# Nanobody design against ribosomal protein uL24

An isoleucine on a strand of the target, with a leucine two places along the chain, gave this site a hydrophobic patch amid charged and polar side chains. The target was large ribosomal subunit protein uL24 from a Planctomycetota bacterium, possibly one domain of it. Every structure and binding outcome described here was computed, not measured.

Target sequence: MSLLKREDLVQVISGADKGKRGKVLRVDHDKYRVIVQGVGLVYKHLKRSQKHPNGGRIQLESSIAISNVMFVDPKTDEPTRMRRGVGKAGKRIRMSVKSGNPV

Starting nanobody: QVQLVESGGGLVQPGGSLRLSCVASGFSFDDLDGLVLGWFRQAPGKEREGLSLIPVWVDGRTSYSDSVKGRFTISRDNAKNTVYLQMNSLKPEDTAVYYCVAFRNLYGKLYDYWGQGTQVTVSS

The two are predicted to dock like this:
Amino acid sequence: MSLLKREDLVQVISGADKGKRGKVLRVDHDKYRVIVQGVGLVYKHLKRSQKHPNGGRIQLESSIAISNVMFVDPKTDEPTRMRRGVGKAGKRIRMSVKSGNPV
Amino acid sequence: QVQLVESGGGLVQPGGSLRLSCVASGFSFDDLDGLVLGWFRQAPGKEREGLSLIPVWVDGRTSYSDSVKGRFTISRDNAKNTVYLQMNSLKPEDTAVYYCVAFRNLYGKLYDYWGQGTQVTVSS
């Protein structure tokens, strides 16, 4: 099971959008997929007769494989693996492997 | 297989309120393929008009047309696979057939699915 969460900053490390960074919008742990803001963009142009407040285009992100992204530590601005750790009161937390800090 | 079914339409007096519901089947709002839900309407003799759109996983990207902003509110309940349109301060100009729509991403292409529509009539 991936340690990624919504709102994490990730960098795409493989595939068509390699190098891009974005916020995690949704994670599917069962299918091992993730939606990242600004990554895997698709769109649909609406016909002129279907006007709507945002012009004639619907745009949203496609899911990509979780293995194609890596968490970016906000303090160090570096991609890093994560591991499980133990926080206050014995609670499970996430730790940056590279820095050793809670994330 | 994919279905969108609207309900909650009817006759209402000016200044009144209605709440439309749209239940989706054949797919889940929690599916990570990508999904935008919305409401459109079409009055007799007029072009179809988009009212509101909501991306399922990004709350801050909800949009409204100027004609309904401040009076209509889109919301969703993913557990019930349902999207809503709360319509307040209704006017005779709001008389139309109201359609629920889903724009689903299937392998990099967006497909639109539409309900059958529900009639809303605002009249004295």
């Amino acid at each position: 099971m991936s340690l990624l969460k919504r709102e994490d900053l990730v960098q795409v490390i493989s595939g068509a959008d390699k190098g891009k960074r974005g916020k995690v919008l949704r994670v599917d742990h069962d299918k091992y997929r993730v939606i990242v803001q600004g990554v895997g963009l698709v769109y649909k142009h609406l016909k002129r007769s279907q006007k709507h407040p945002n012009g004639g285009r619907i745009q949203l992100e496609s899911s990509i494989a979780i293995s194609n992204v890596m968490f970016v530590d906000p303090k160090t601005d570096e991609p890093t693996r994560m591991r499980r750790g133990v926080g206050k009161a014995g609670k499970r937390i996430r730790m940056s492997v590279k820095s050793g800090n809670p994330v | 297989q994919v279905q969108l079914v609207e309900s909650g339409g009817g006759l209402v007096q000016p200044g009144g309120s209605l709440r439309l519901s749209c239940v989706a089947s054949g797919f889940s709002f929690d599916d990570l393929d990508g999904l935008v839900l919305g409401w459109f309407r079409q009055a007799p003799g007029k072009e179809r008009e988009g009212l509101s759109l909501i991306p399922v996983w990004v709350d801050g990207r909800t949009s409204y047309s100027d004609s309904v902003k401040g009076r209509f509110t889109i919301s969703r309940d993913n557990a019930k696979n349902t999207v809503y349109l709360q319509m307040n301060s209704l006017k005779p100009e709001d008389t139309a057939v109201y359609y629920c729509v889903a724009f689903r991403n299937l392998y990099g292409k967006l497909y639109d699915y539409w309900g059958q529509g529900t009639q809303v009539t605002v009249s004295s």

Numbering ran sequentially along each chain, without an antibody scheme. In the starting model, the binder's CDR1, CDR2 and CDR3 loops met around target Ile58 and Leu60, while its framework reached the target loop spanning Leu46 to Asn54. Each candidate was made from the best design so far, called the parent.

## 1. Asp59Ser and Leu110Ile

The Asp59Ser and Leu110Ile candidate was compared with the starting design, and its predicted binding was judged better. In CDR3, Ile110 kept leucine's contacts with target Val42, Tyr43, Lys44 and Leu60 but gave up Ile58. Binder position 59, in CDR2, had no stable contact before or after. Elsewhere, binder Phe40 and the Gly50 backbone engaged target His52, and binder Asn105 reached target Leu60. The interface may have settled more closely, though neither replacement could be credited alone. Both were carried forward.

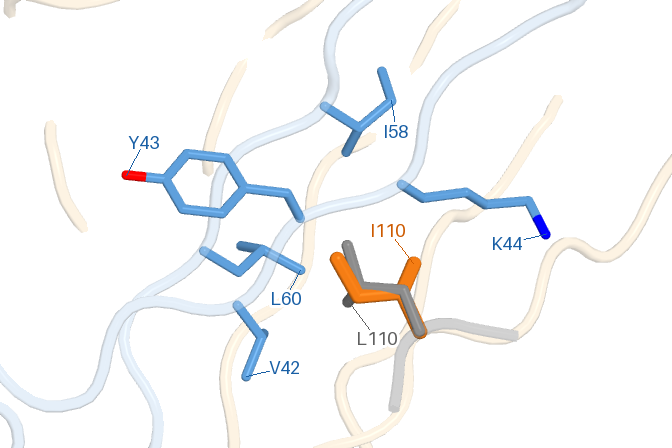
Leu110Ile is shown with the old side chain in gray, the new one in orange, and target Val42, Tyr43, Lys44, Ile58 and Leu60 in blue. Here and below, any dashes link polar atoms that lie close in one sampled model; some don't hold up in repeat predictions, and the text doesn't count them.

## 2. Asp30Glu and Gly108Glu

Predicted binding by the Asp30Glu and Gly108Glu candidate trailed far behind that of the parent. Previously, the backbone of CDR1 Asp30 had hydrogen-bonded to target Arg26, and CDR3 Gly108 had grazed target Val42 and Ser62. The candidate could not be placed reliably, leaving no new contacts to interpret, and it was dropped.

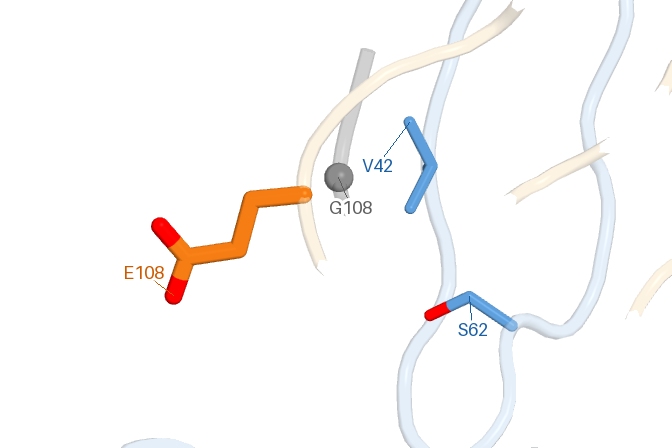
Gly108Glu is shown beside target Val42 and Ser62.

## 3. Val58Lys and Gly108Phe

For modelled binding, Val58Lys with Gly108Phe was highly detrimental, and the parent stayed. CDR2 Val58 had rested against target Leu25, and no dependable complex emerged after the change. A charge beside that leucine or a ring in place of the binder's glycine could each have been responsible.

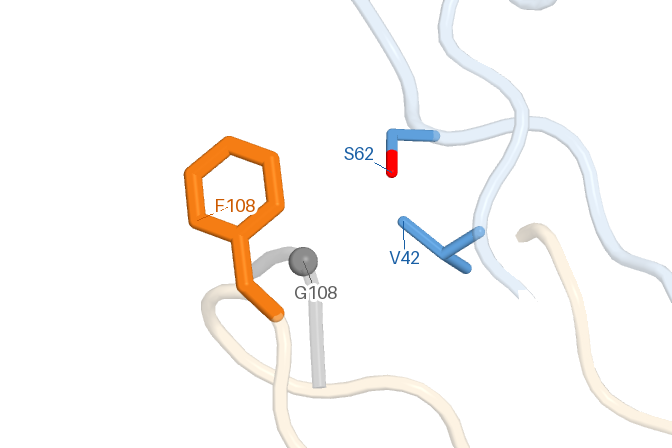
Gly108Phe is shown near target Val42 and Ser62, with the candidate laid onto the parent's pose.

## 4. Val36Trp and Phe103Trp

Against the target, the Val36Trp and Phe103Trp form was predicted to perform far worse than the parent. CDR1 Val36 had covered target Ile58 and Leu60, and CDR3 Phe103 had lain against target Lys44, Leu46 and Ile58. Two tryptophans may have overfilled this shared space, but the modelled arrangement was too uncertain to tell. Neither was kept.

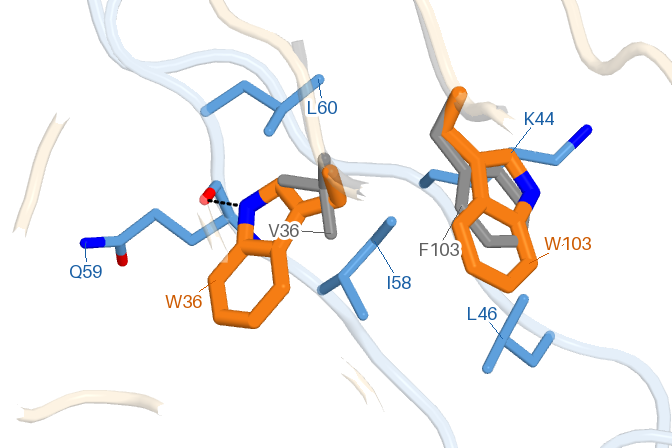
Phe103Trp and Val36Trp are shown with target Lys44, Leu46, Ile58, Gln59 and Leu60.

## 5. Asn105Phe and Gly108Leu

With Asn105Phe and Gly108Leu swapped in, the nanobody ended up a far weaker predicted binder and was set aside. CDR3 Asn105 had hydrogen-bonded to target Ser62 and the Glu61 backbone, which a phenylalanine side chain could not do. No trustworthy placement was found, as with the earlier candidates that replaced binder Gly108. That suggested a need for glycine's small size or flexibility, although each had carried a second replacement.

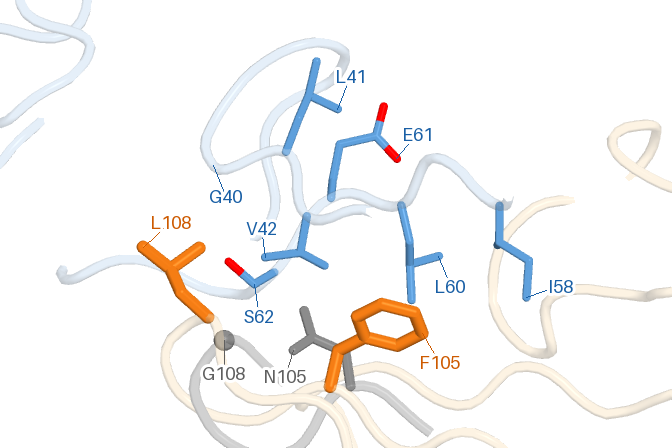
Asn105Phe and Gly108Leu are shown with target residues including Val42, Leu60, Glu61 and Ser62.

## 6. Leu35Val

The Leu35Val candidate was assessed against the parent, and its computed binding was judged better. Both side chains at this CDR1 position only brushed target Leu60. Binder Ile110 gained contact with target Ile58, while binder Trp57 and Val58 lost target Ile35 and Leu25, respectively. These shifts did not clearly explain the gain, which may have come from how the loop sat. The candidate became the parent.

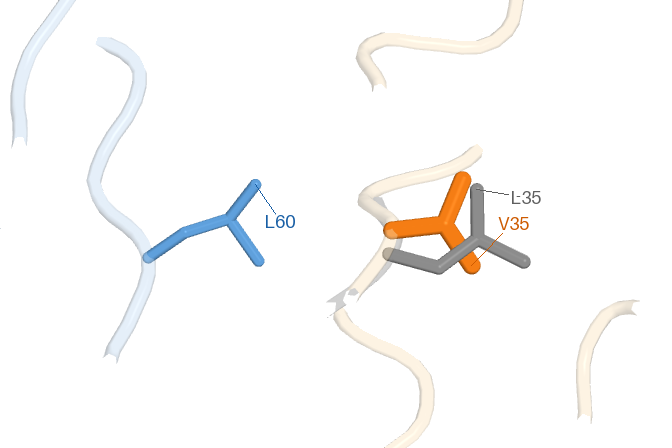
Leu35Val is shown near target Leu60.

## 7. Val36Trp

Modelled binding by the Val36Trp candidate fell far short of the parent's. Tryptophan retained valine's contacts with target Ile58 and Leu60 and added a hydrogen bond to the target's Gln59 backbone, but binder Leu53 lost target Pro53. The large ring may have disturbed neighbouring packing at a cost that the new bond could not repay. Valine stayed.

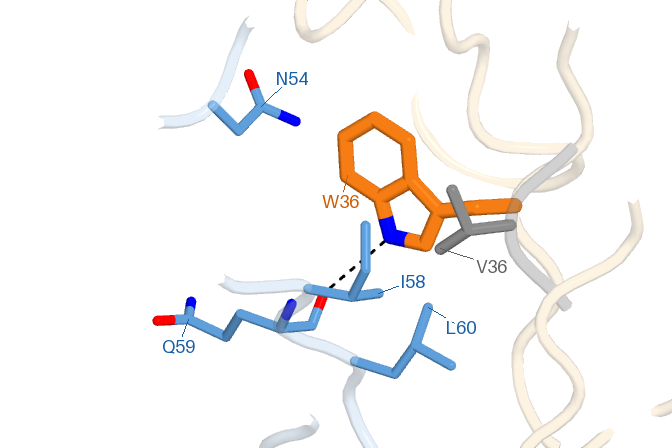
Val36Trp is shown with target Asn54, Ile58, Gln59 and Leu60.

## 8. Leu53Tyr

As far as predicted binding went, Leu53Tyr was neutral. In CDR2, tyrosine preserved leucine's contacts with target Pro53 and Ile58, reached target Leu46 and hydrogen-bonded to target His52. There appeared to be room for a ring, but the added contacts brought no clear benefit, and leucine was retained.

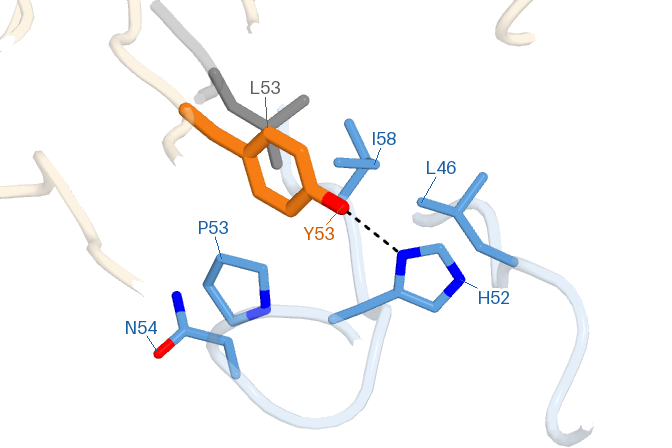
Leu53Tyr is shown with target Leu46, His52, Pro53, Asn54 and Ile58.

## 9. Asn105Ala

The Asn105Ala form performed on a par with the parent in the predictions. It exchanged a hydrogen bond to target Ser62 for close contact with target Leu60 and Ser62, while binder Val36 lost target Ile58. The hydrogen bond therefore seemed dispensable when a small side chain took its place. The parent was unchanged.

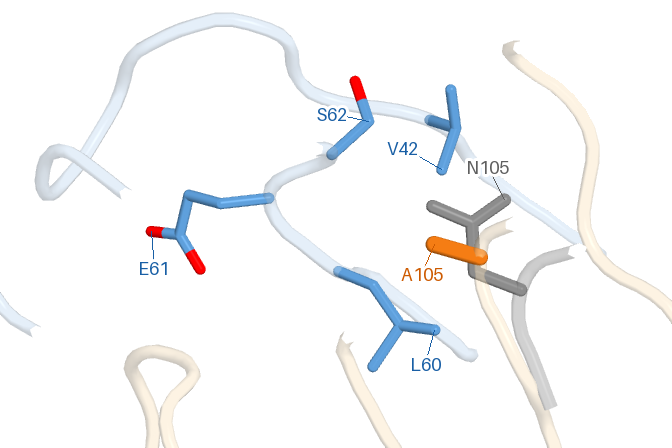
Asn105Ala is shown with target Val42, Leu60, Glu61 and Ser62.

## 10. Leu32Pro and Asp33Val

Swapping in Leu32Pro and Asp33Val produced a stronger predicted binder. In CDR1, Leu32 had touched target Asp28, Arg33, Ile35 and Ser63, whereas proline sat against target Arg26 and Asp28. Binder Asp33 had lacked a stable partner, and valine only skimmed target Ile35.

Farther away, binder Trp57 reached target Arg6 and binder Asn105 hydrogen-bonded to the target backbone at Leu60 and Glu61, although binder Ile110 lost target Ile58. Proline may have stiffened the loop, and removing a negative charge may also have helped, but the effects were not separated. Both replacements were carried forward.

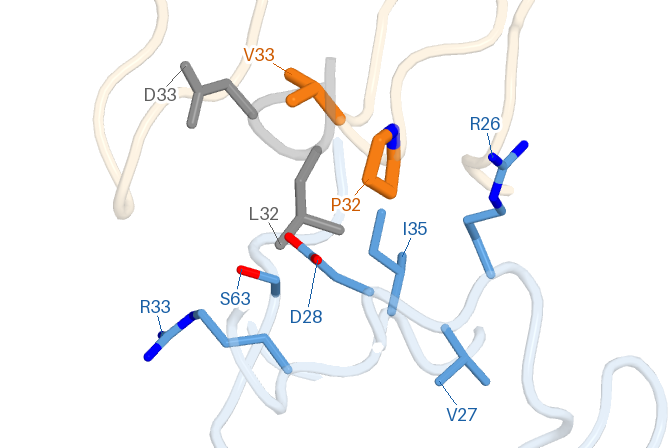
Leu32Pro and Asp33Val are shown with target Arg26, Val27, Asp28, Arg33, Ile35 and Ser63.

## 11. Pro32His and Phe103Val

The Pro32His and Phe103Val candidate was weighed against the parent, and its predicted binding was judged worse. Histidine kept target Asp28 but traded Arg26 for Lys31 and Arg33. Valine kept target Leu46 and Ile58 but traded Lys44 for Leu60. Although binder Asn105 gained contacts, the framework lost its hold on target Lys51 and His52, which may have mattered more. Neither replacement was kept.

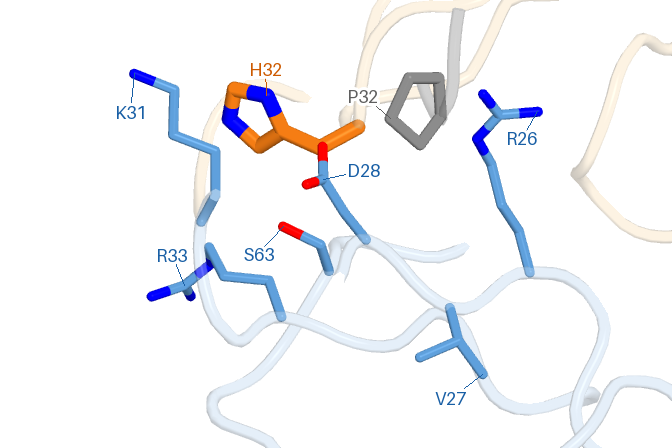
Pro32His is shown with target Arg26, Val27, Asp28, Lys31, Arg33 and Ser63.

## 12. Leu53Asn and Trp57Arg

Computed binding by the Leu53Asn and Trp57Arg candidate lagged far behind the parent's, and it was discarded. In CDR2, Leu53 had covered target Pro53 and Ile58, and Trp57 had lain against target Arg6 and Arg26. No reliable complex was obtained. Either a polar amide on the hydrophobic patch or a positive charge beside the arginines could plausibly have done the damage.

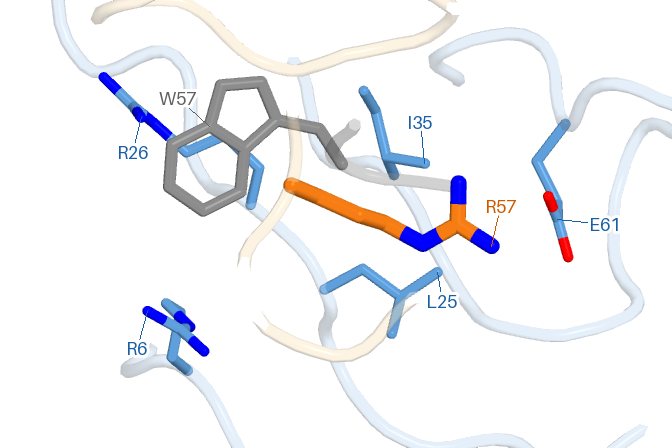
Trp57Arg is shown near target Arg6, Leu25, Arg26, Ile35 and Glu61, with the candidate laid onto the parent's pose.

## 13. Pro32Phe and Trp57Tyr

For expected binding, Pro32Phe with Trp57Tyr was detrimental. Phenylalanine spread beyond proline's footprint to target Val27, Arg33, Val34, Ile35 and Ser63. Tyrosine held target Arg26 but missed Arg6, and binder Asn105 lost its bond to the target's Leu60 backbone. Broader CDR1 contact apparently did not offset the losses, and the parent stood.

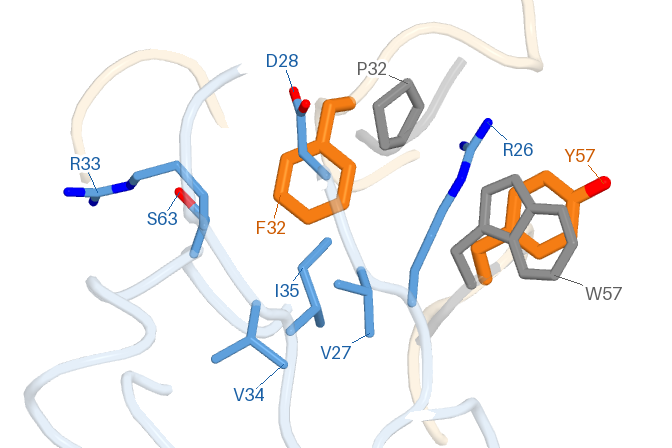
Pro32Phe and Trp57Tyr are shown with target residues including Arg26, Asp28, Arg33 and Ile35.

## 14. Pro32Phe and Trp57Phe

Against the target, the Pro32Phe and Trp57Phe form was modelled as performing worse than the parent and was not kept. Binder Phe32 made the same broad contact, and the smaller ring at position 57 again reached target Arg26 without Arg6. Tryptophan's larger face may have suited the arginines better, but the loss of proline could also have explained both results.

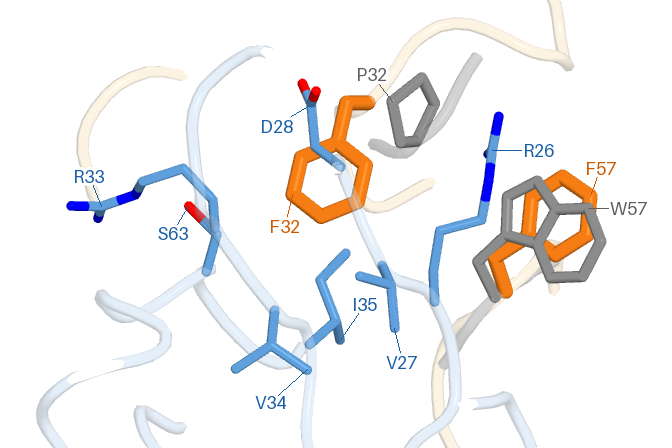
Pro32Phe and Trp57Phe are shown with target residues including Arg26, Asp28, Arg33 and Ile35.

## 15. Val36Ile

With Val36Ile swapped in, the nanobody was predicted to bind much like the parent. Isoleucine touched target Leu60 but no longer Ile58, and the binder's Gly108 backbone gained a hydrogen bond to target Ser62. The position seemed to tolerate one extra carbon, though not the bulk of tryptophan. Valine was retained.

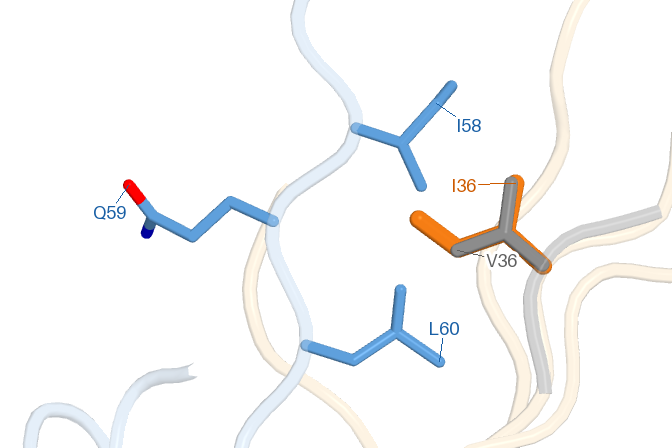
Val36Ile is shown with target Ile58, Gln59 and Leu60.

## 16. Pro32Phe and Ile110Leu

The Pro32Phe and Ile110Leu candidate was set against the parent, and its predicted binding was judged far worse. Phenylalanine again spread widely, and leucine added target Ile58 to isoleucine's contacts. However, binder Glu49, Gly50 and Leu53 lost their respective links to target Lys51, His52 and Pro53. The local gains may have drawn the binder away from that loop. Neither replacement could be blamed alone, and both were dropped.

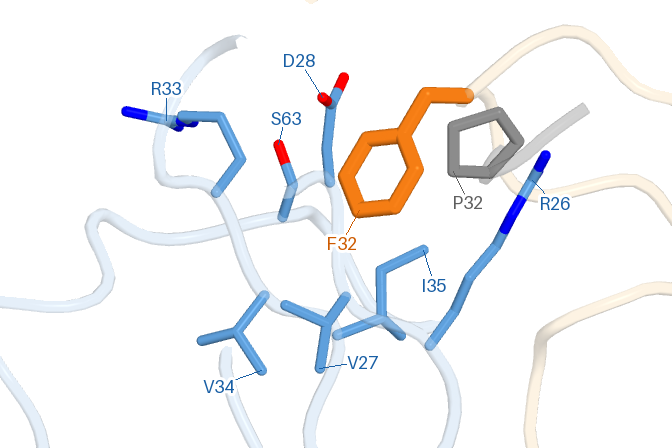
Pro32Phe is shown with target Arg26, Val27, Asp28, Arg33, Val34, Ile35 and Ser63.

## 17. Asp30Asn and Trp57Leu

Predicted binding by the Asp30Asn and Trp57Leu candidate trailed that of the parent, which stayed. The backbone hydrogen bond from binder position 30 to target Arg26 gave way to a glancing contact. Leucine reached target Arg26 but not Arg6, and binder Ser63 lost its hydrogen bond to target Asn54. Any of these losses could have contributed, as could removing a negative charge near arginine.

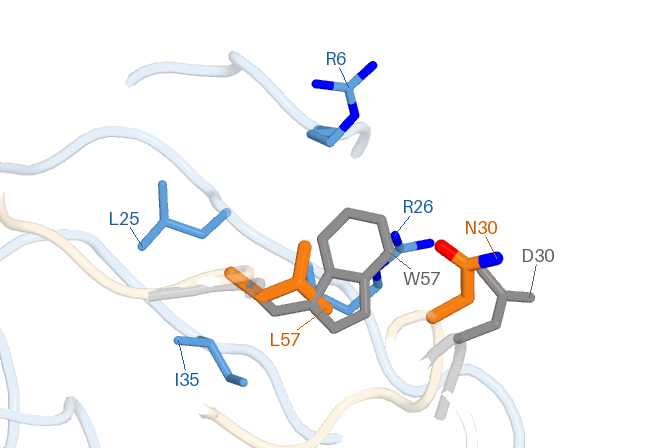
Trp57Leu and Asp30Asn are shown with target Arg6, Leu25, Arg26 and Ile35.

## 18. Leu53Thr

As far as modelled binding went, Leu53Thr was highly detrimental. Threonine lost target Pro53 and scarcely reached Ile58. Binder Pro32, Glu49 and Val58 also parted from target Arg26, Lys51 and Glu61, respectively. Together with the tyrosine and asparagine results, this suggested that the position needed a sizeable nonpolar surface. Leucine stayed.

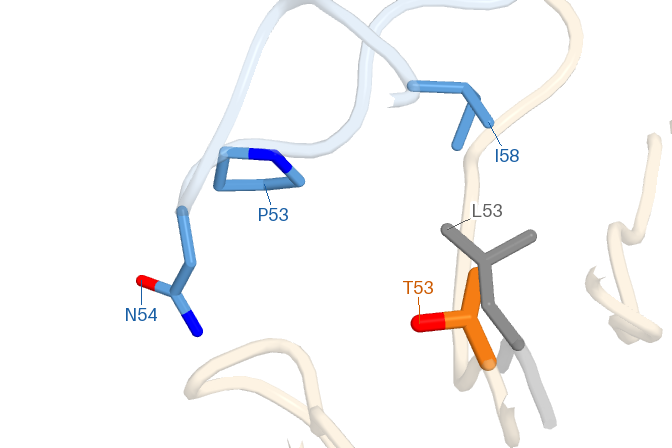
Leu53Thr is shown with target Pro53, Asn54 and Ile58.

## The resulting design and the target's preferences

Candidate 10 was the best overall, combining Leu32Pro, Asp33Val, Leu35Val, Asp59Ser and Leu110Ile. Its predicted binding was far better than that of the starting design, and its interface was modelled with confidence.

Final sequence: QVQLVESGGGLVQPGGSLRLSCVASGFSFDDPVGVVLGWFRQAPGKEREGLSLIPVWVSGRTSYSDSVKGRFTISRDNAKNTVYLQMNSLKPEDTAVYYCVAFRNLYGKIYDYWGQGTQVTVSS

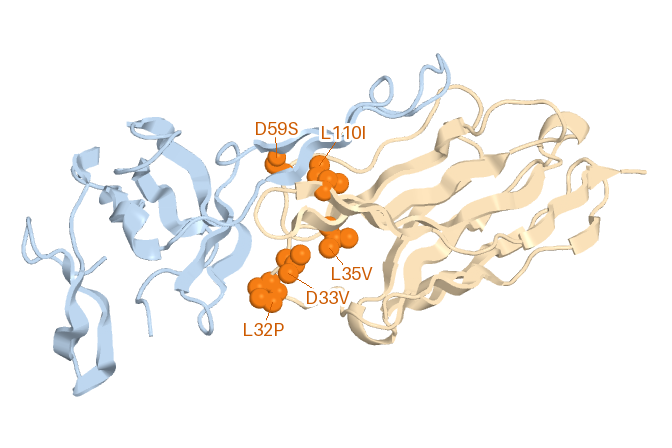
The whole final complex is shown with the target in pale blue, the binder in pale orange and the side chains that differ from the start as orange spheres.

The predictions favored closely fitted hydrophobic cover around target Ile58 and Leu60. In the binder, that meant valine or isoleucine at 36, leucine or tyrosine at 53, and Phe103 and Ile110 extending toward target Lys44, which formed a salt bridge with binder Asp112. Valine at binder position 35 was the only improvement isolated by a single replacement, despite its marginal contact.

Around that core, the favored design set binder Trp57 against target Arg6 and Arg26, and binder Pro32 against target Arg26 and Asp28, although support for both came from paired replacements. Binder Ser59 and Asn105 hydrogen-bonded along target Leu60 to Ser62, with alanine tolerated at 105. Framework residues Phe40, Glu49, Gly50, Ser63 and Ser65 held the target's Lys51 to Asn54 loop, where several weaker candidates lost contact.

The predictions disfavored tryptophan at binder position 36 and a short polar residue at 53. Less directly, they argued against replacing binder Gly108, Trp57 or Phe103, or putting an aromatic ring at 32. Added contacts at one position were a poor guide to predicted binding, especially when contacts elsewhere slipped.